Researcher: The target is the HPt (histidine-containing phosphotransfer) domain-containing protein from Thiothrix eikelboomii: MITNIEPMDGVNLEQGLRNTGDSVKVYTRLLANFFISCPDYHQQLQAAIQENKPEQIRRVIHKLYGVSELLGVELIARDCSFLLSNPQTQAENQLLMESKLSNLLLHLDRIYMQNQDKIQIWNKR

The starting nanobody is: QVQLVETGGGLVQPGGSLRLSCTASGFTVRDNLMTWYRQAPGKQRELVAVILSGSGSTNYTDSVRGRFTISRDNTKNMVYLQMNSLKPEDTAVYYCNVPDDDSWGQGTQVTVSS

Predicted complex (target, then binder):
Amino acid sequence: MITNIEPMDGVNLEQGLRNTGDSVKVYTRLLANFFISCPDYHQQLQAAIQENKPEQIRRVIHKLYGVSELLGVELIARDCSFLLSNPQTQAENQLLMESKLSNLLLHLDRIYMQNQDKIQIWNKR
Amino acid sequence: QVQLVETGGGLVQPGGSLRLSCTASGFTVRDNLMTWYRQAPGKQRELVAVILSGSGSTNYTDSVRGRFTISRDNTKNMVYLQMNSLKPEDTAVYYCNVPDDDSWGQGTQVTVSS
Repeated sequence: MITNIEPMDGVNLEQGLRNTGDSVKVYTRLLANFFISCPDYHQQLQAAIQENKPEQIRRVIHKLYGVSELLGVELIARDCSFLLSNPQTQAENQLLMESKLSNLLLHLDRIYMQNQDKIQIWNKR
Repeated sequence: QVQLVETGGGLVQPGGSLRLSCTASGFTVRDNLMTWYRQAPGKQRELVAVILSGSGSTNYTDSVRGRFTISRDNTKNMVYLQMNSLKPEDTAVYYCNVPDDDSWGQGTQVTVSS
């Protein structure tokens, strides 16, 4: 029985466990699946930005927020919460919103790269 | 507790230079998007410069591009704004900020006058 999870930067393990029913096995599998998906989220966001599709950008961020909030991935959830709370149509916010979106892309890469060992361990079961 | 303390402002002639410093506590500047804002008397606070987490890519509003440089020192947990070729229009109180937080310091006054 696995009862302990090592701390991870940007992840609130206690909240993620609580949100998913206090099962370490279930939580770590869901978390590994999320980490594996981060490059796909990055790719979707980057494509939508390049194609200037603000509705598609918002849809991807909304999905990402839901999963990251459930799993306690606060690094990602905070970026998403900020972006969803501030409409991109306001001109005075444009530089800030573009910069925050770029920062979310960097955080998706960081979460994926920093947790390769966890993906390998947790996804084998 | 997020705390931000700005220093380095002062009185300078047009064409002059100043370097502003921001000491951050309660969070790590490397892991956050960091910004400088300014507020001239009677005007709304406006974004001036940004520096991204991690790699530290930077961007600027058009009115300061080429004249101002944002940077950071991760070991001291500080952010800087190097301001060159200052103009009277740059006169304002300057603030550093973490956009995810509604905490603001007292700012530092920059006055550009002949």

Where do they meet?

Modeller: On a mostly helical surface. These structures are modelled rather than measured, so every binding effect is a prediction. Numbering is sequential along each chain, not an antibody scheme.

The nanobody's Leu33, Val50 and Leu52 gather around target Ser99, while its Leu47, Asn59 and Pro99 cover a greasy patch of target Phe82, Leu95 and Leu96. Nanobody Asp31 and Asp100 form salt bridges with target Arg110 and Lys100, respectively.

Researcher: Is mutating valine 50 to glutamine, with asparagine 59 to histidine, likely to harm binding?

Modeller: Yes, likely very harmful. In CDR2, Val50 rests on target Ser99 and Asn59 on target Leu95, but this candidate has no reliable placement. Larger polar groups may fit poorly here, though neither mutation can be blamed individually.

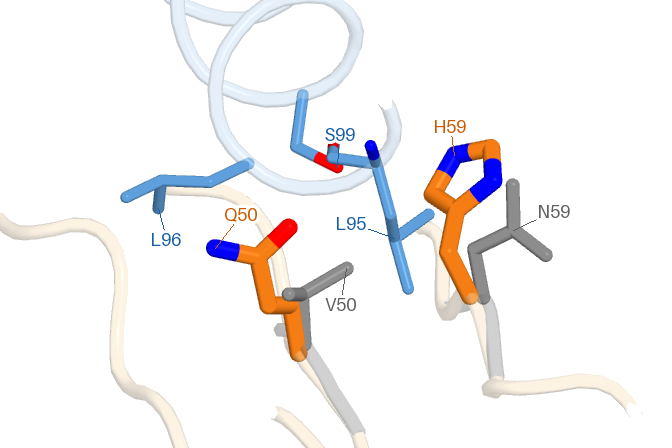
Valine 50 to glutamine and asparagine 59 to histidine, overlaid on the earlier pose near target Leu95, Leu96 and Ser99, with old side chains gray, new ones orange and target residues blue. Dashes in these pictures mark polar contacts in a single prediction; some don't hold up in repeat predictions, and the text doesn't count them.

Researcher: Does leucine 33 to alanine weaken or strengthen binding?

Modeller: It greatly weakens predicted binding. This CDR1 leucine lies against target Ser99, Lys100 and Asn103. With alanine no convincing complex emerges, perhaps because a methyl group cannot fill that space.

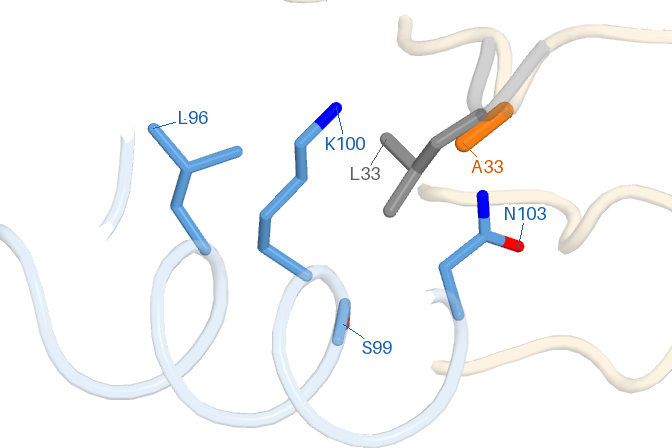
Leucine 33 to alanine, overlaid near target Ser99, Lys100 and Asn103.

Researcher: Is the leucine 52 to tryptophan candidate a stronger or weaker binder than the working design?

Modeller: Much weaker, by prediction. Leu52 in CDR2 fits against target Ser99, Asn103 and Leu106. Tryptophan leaves the docking uncertain, and its rigid double ring may be too bulky.

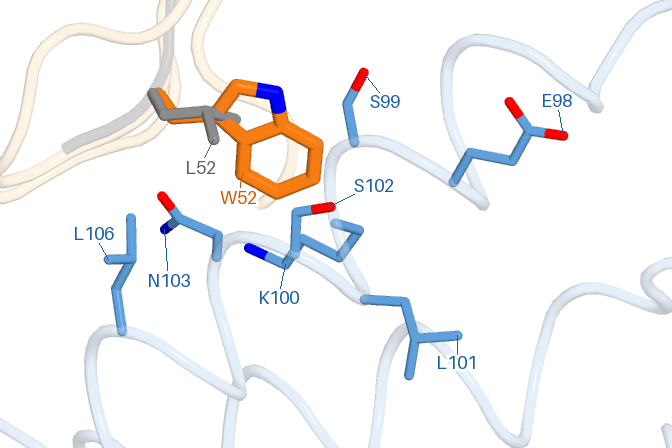
Leucine 52 to tryptophan, overlaid near target Ser99, Asn103 and Leu106.

Researcher: Should I prioritize serine 53 to arginine?

Modeller: No, predicted binding falls. Ser53 in CDR2 hydrogen-bonds to target Asn103 and His107, also engaging Asn103 through its backbone. The arginine candidate has no dependable pose; a long, charged chain probably cannot replace those short-range bonds.

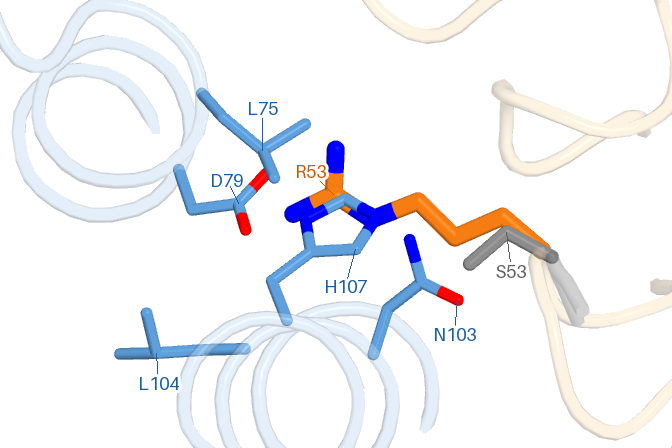
Serine 53 to arginine, overlaid near target Asn103 and His107.

Researcher: Does asparagine 32 to histidine strengthen the nanobody's hold?

Modeller: Yes, it strengthens predicted binding. Asn32 in CDR1 only grazes target Asn103, whereas histidine lies against target Arg78, whose flat charged group can suit a ring. Nanobody Asp100 also gains contact with Arg78, and Leu52 with target Ser102. This becomes the working design.

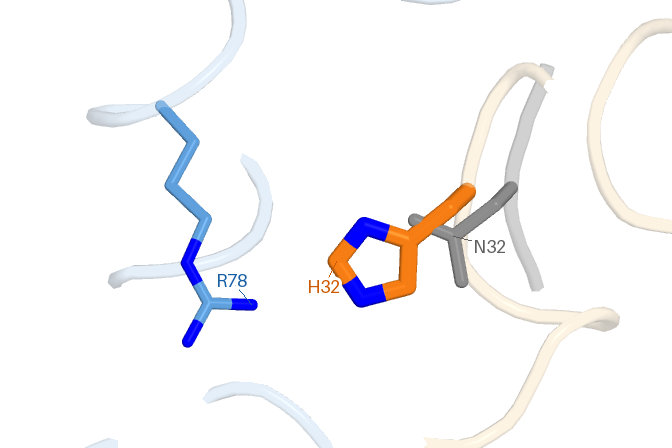
Asparagine 32 to histidine, beside target Arg78.

Researcher: Could you help me understand how leucine 52 to aspartate, with aspartate 100 to leucine, affects recognition?

Modeller: Predicted recognition suffers badly, with no trustworthy pose. The first mutation puts charge where leucine packs against the target helix. The second removes CDR3's salt bridge to target Lys100. Either could be responsible.

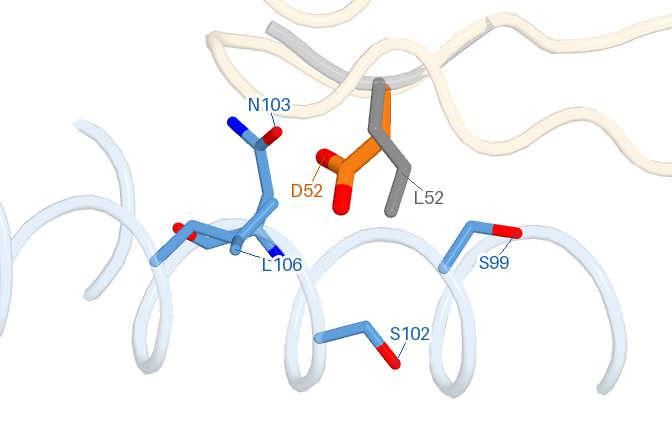
Leucine 52 to aspartate, overlaid near target Ser99, Ser102, Asn103 and Leu106.

Researcher: Is arginine 30 to phenylalanine, with aspartate 100 to arginine, likely to be harmful?

Modeller: Yes, likely severely so. Arg30 in CDR1 sits near target Arg110, and Asp100 near target Asp79, both like-charge pairings. But an arginine at 100 would face the target's positive Lys100 and Arg78. That may explain the unresolved docking, although the two mutations cannot be separated.

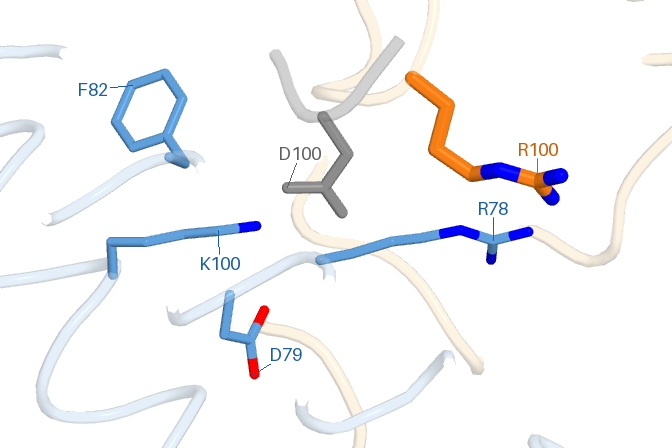
Aspartate 100 to arginine, overlaid near target Arg78, Asp79 and Lys100.

Researcher: Does leucine 33 to glutamine weaken or strengthen binding?

Modeller: It weakens it sharply in the prediction, and no clear binding mode remains. Glutamine has the length to reach target Ser99, Lys100 and Asn103, but its polar amide may be costly to bury where leucine sits.

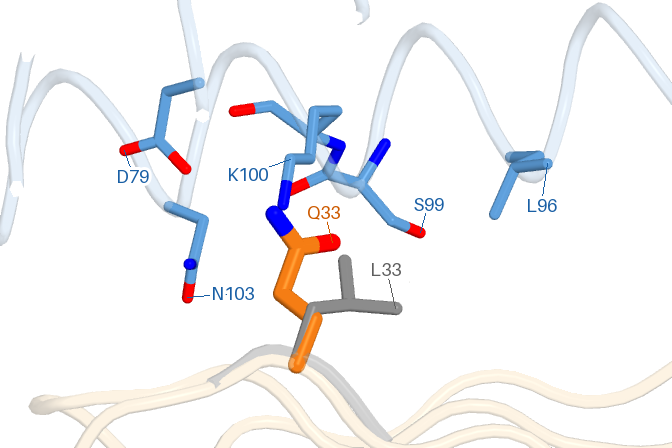
Leucine 33 to glutamine, overlaid near target Ser99, Lys100 and Asn103.

Researcher: Is the candidate with leucine 33 to valine and aspartate 100 to proline stronger or weaker?

Modeller: Far weaker, the models suggest, and it cannot be placed reliably. Valine shortens the side chain facing target Ser99, while proline gives up the bridge to target Lys100 and constrains CDR3. This pair cannot tell us which matters more.

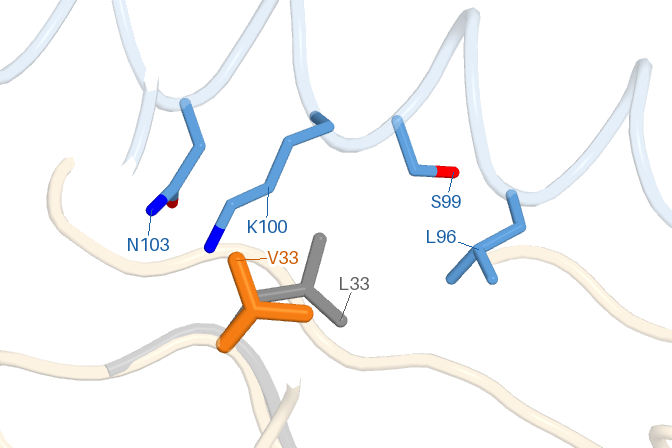
Leucine 33 to valine, overlaid near target Ser99, Lys100 and Asn103.

Researcher: Should I prioritize aspartate 101 to leucine?

Modeller: No, predicted binding falls steeply. Neither side chain at this CDR3 position touches the target consistently, yet nanobody Asp31 loses its bridge to target Arg110, and His32 leaves target Arg78. The effect seems indirect, perhaps through loop shape.

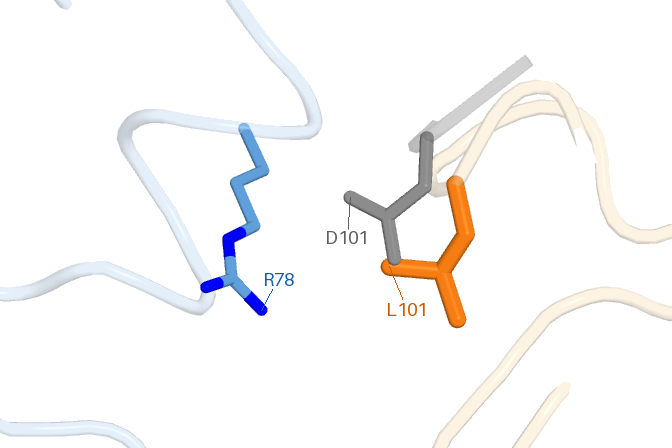
Aspartate 101 to leucine, with target Arg78.

Researcher: Does aspartate 31 to glutamate, with aspartate 100 to serine, strengthen the hold?

Modeller: No, predicted binding gets much weaker, and the pose is uncertain. Both salt bridges are at stake: glutamate lengthens the partner of target Arg110, and serine removes the charge facing target Lys100. Their separate costs are unknown.

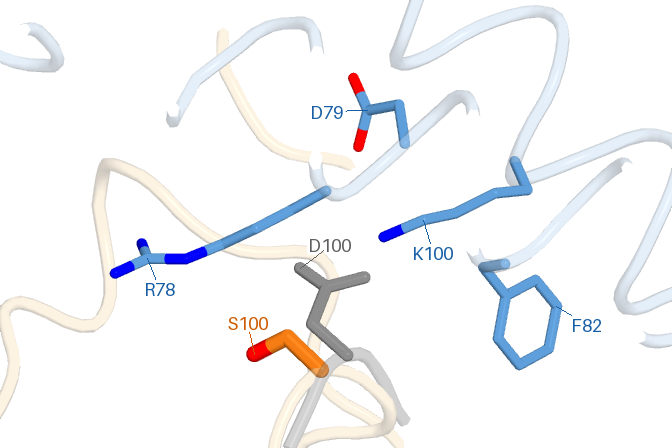
Aspartate 100 to serine, overlaid near target Arg78, Asp79 and Lys100.

Researcher: What does leucine 33 to valine alone do to recognition?

Modeller: Predicted recognition suffers greatly, with no settled pose even though Asp100 is retained. Valine is hydrophobic, but it is short and branches near the backbone, so it probably cannot reproduce leucine's packing on target Ser99, Lys100 and Asn103.

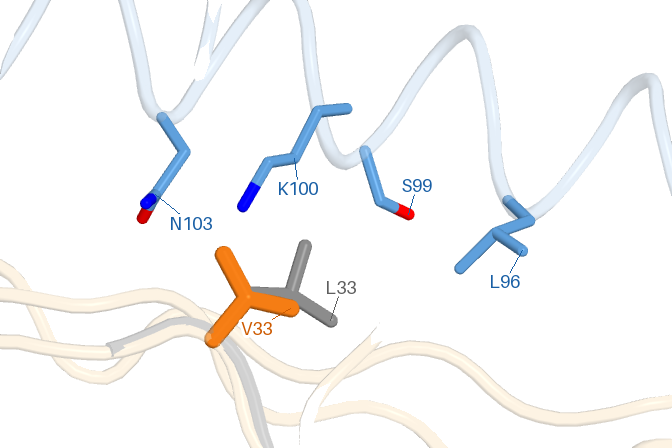
Leucine 33 to valine, overlaid near target Leu96, Ser99, Lys100 and Asn103.

Researcher: Is serine 55 to glycine likely to be harmful?

Modeller: No, likely beneficial, and it joins His32 in the working design. Neither residue at this CDR2 position makes lasting target contact, and nanobody Ser53 actually loses a hydrogen bond to target Asn103. The contacts don't explain the gain, though glycine may ease the loop's turn.

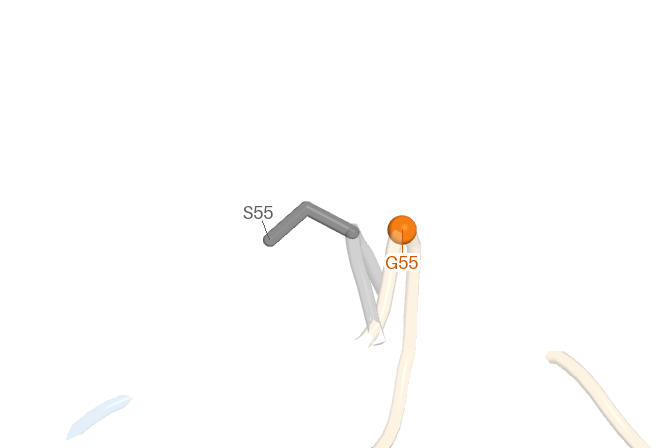
Serine 55 to glycine, with no target residue close enough to draw.

Researcher: Does leucine 33 to methionine weaken or strengthen binding?

Modeller: Neither; predicted binding is about steady. Methionine keeps the contacts with target Ser99, Lys100 and Asn103, presumably because it offers both reach and nonpolar bulk. The working design keeps leucine.

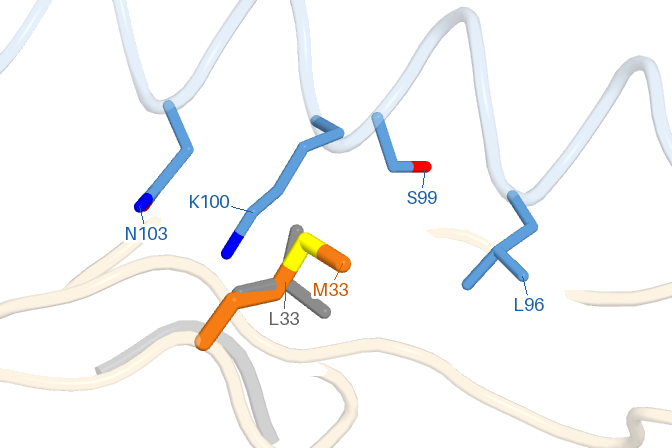
Leucine 33 to methionine, beside target Ser99, Lys100 and Asn103.

Researcher: Is the arginine 30 to valine candidate stronger or weaker?

Modeller: Weaker, as modelled. Valine removes the like charge near target Arg110 but makes no regular contact itself, and nanobody Ser53 regains its bond to target Asn103. Those changes look favorable, so they don't account for the decline.

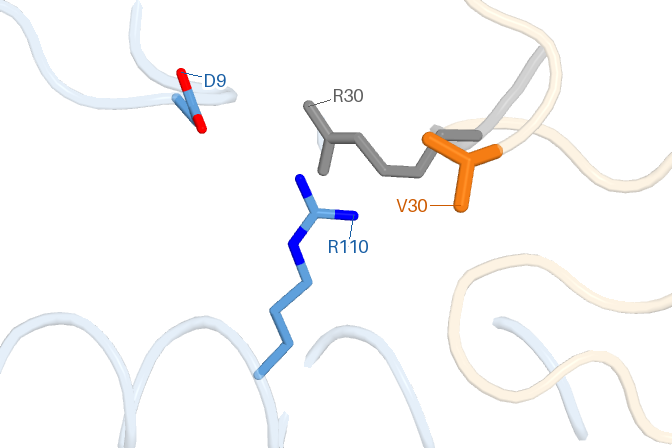
Arginine 30 to valine, with target Asp9 and Arg110.

Researcher: Should I prioritize leucine 33 to asparagine?

Modeller: No, expected binding drops a long way. The nanobody shifts, and Asn33 hydrogen-bonds to target Gln114 and, through backbone, Asp9. Nanobody Asp31 loses target Arg110, and His32 loses target Arg78. The new polar contacts apparently cannot make up for the original fit.

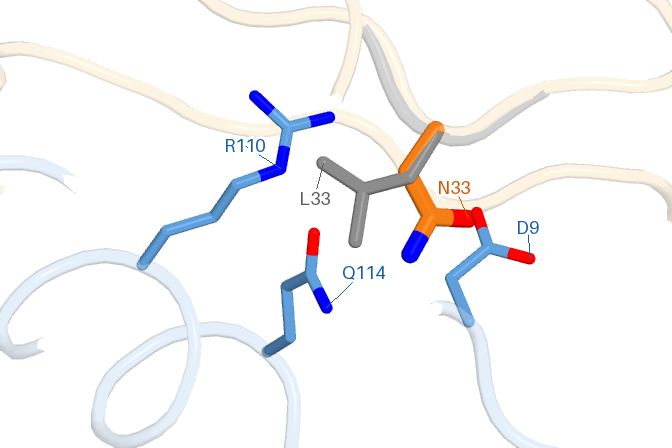
Leucine 33 to asparagine, with the old binder overlaid on the new pose near target Asp9, Arg110 and Gln114.

Researcher: Does arginine 30 to glutamine, with histidine 32 to tyrosine, strengthen the hold?

Modeller: No, predicted binding gets weaker. Glutamine only brushes target Arg110, tyrosine keeps a ring against target Arg78, and nanobody Ser53 recovers its bond to target Asn103. The contacts offer no clear cause. Since replacing Arg30 alone also hurts, tyrosine may not be at fault.

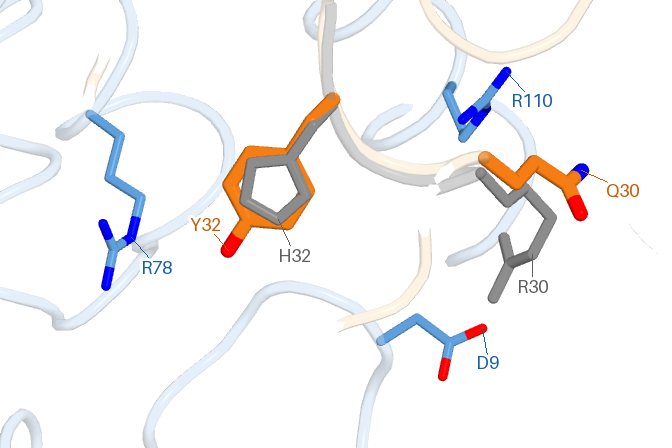
Arginine 30 to glutamine and histidine 32 to tyrosine, with target Asp9, Arg78 and Arg110.

Researcher: How does serine 57 to glycine, with aspartate 101 to tyrosine, affect recognition?

Modeller: Predicted recognition improves, and both are kept. Neither original residue has steady target contact, nor does the new CDR2 glycine. Tyr101 lightly touches target Arg78, and the backbone of nanobody Gly54 gains a hydrogen bond to target Arg110. CDR2 may be settling differently, but neither mutation can take the credit alone.

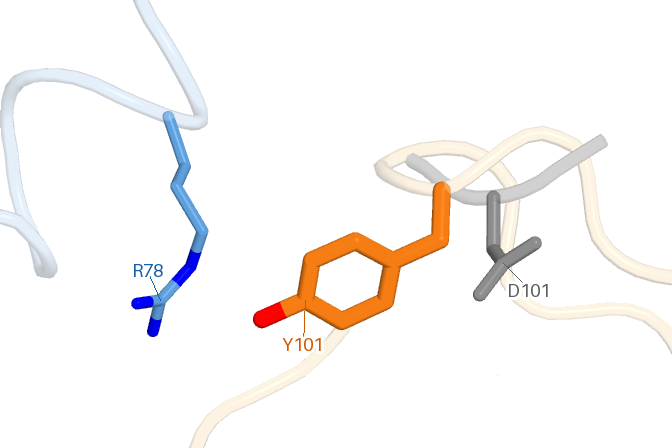
Aspartate 101 to tyrosine, beside target Arg78.

Researcher: Which design is best overall?

Modeller: That one, carrying His32, Gly55, Gly57 and Tyr101. Its interface is confidently modelled, and its predicted binding is far better than the starting nanobody's.

Its sequence is: QVQLVETGGGLVQPGGSLRLSCTASGFTVRDHLMTWYRQAPGKQRELVAVILSGGGGTNYTDSVRGRFTISRDNTKNMVYLQMNSLKPEDTAVYYCNVPDYDSWGQGTQVTVSS

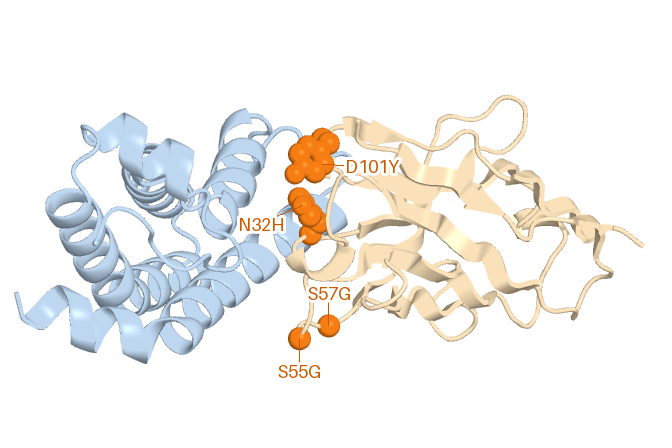
The final complex, with the target pale blue, the nanobody pale orange and side chains that differ from the start as orange spheres.

Researcher: So what does this target want from a binder?

Modeller: The predictions favor snug nonpolar packing around target Ser99 and Asn103: leucine or methionine at nanobody position 33, with Val50 and Leu52 alongside. Nanobody Leu47, Asn59 and Pro99 cover the neighboring hydrophobic patch.

Around that core, they favor histidine at 32 against target Arg78, and a small hydrogen-bonding serine at 53. They also support keeping Asp31 and Asp100 opposite target Arg110 and Lys100, although those aspartates change only in paired mutations. Away from direct contact, glycine at 55 helps, while Gly57 and Tyr101 are supported only together.

They argue against short or polar side chains at 33, tryptophan at 52, arginine at 53, leucine at 101, and replacing Arg30 merely because it sits near a like charge.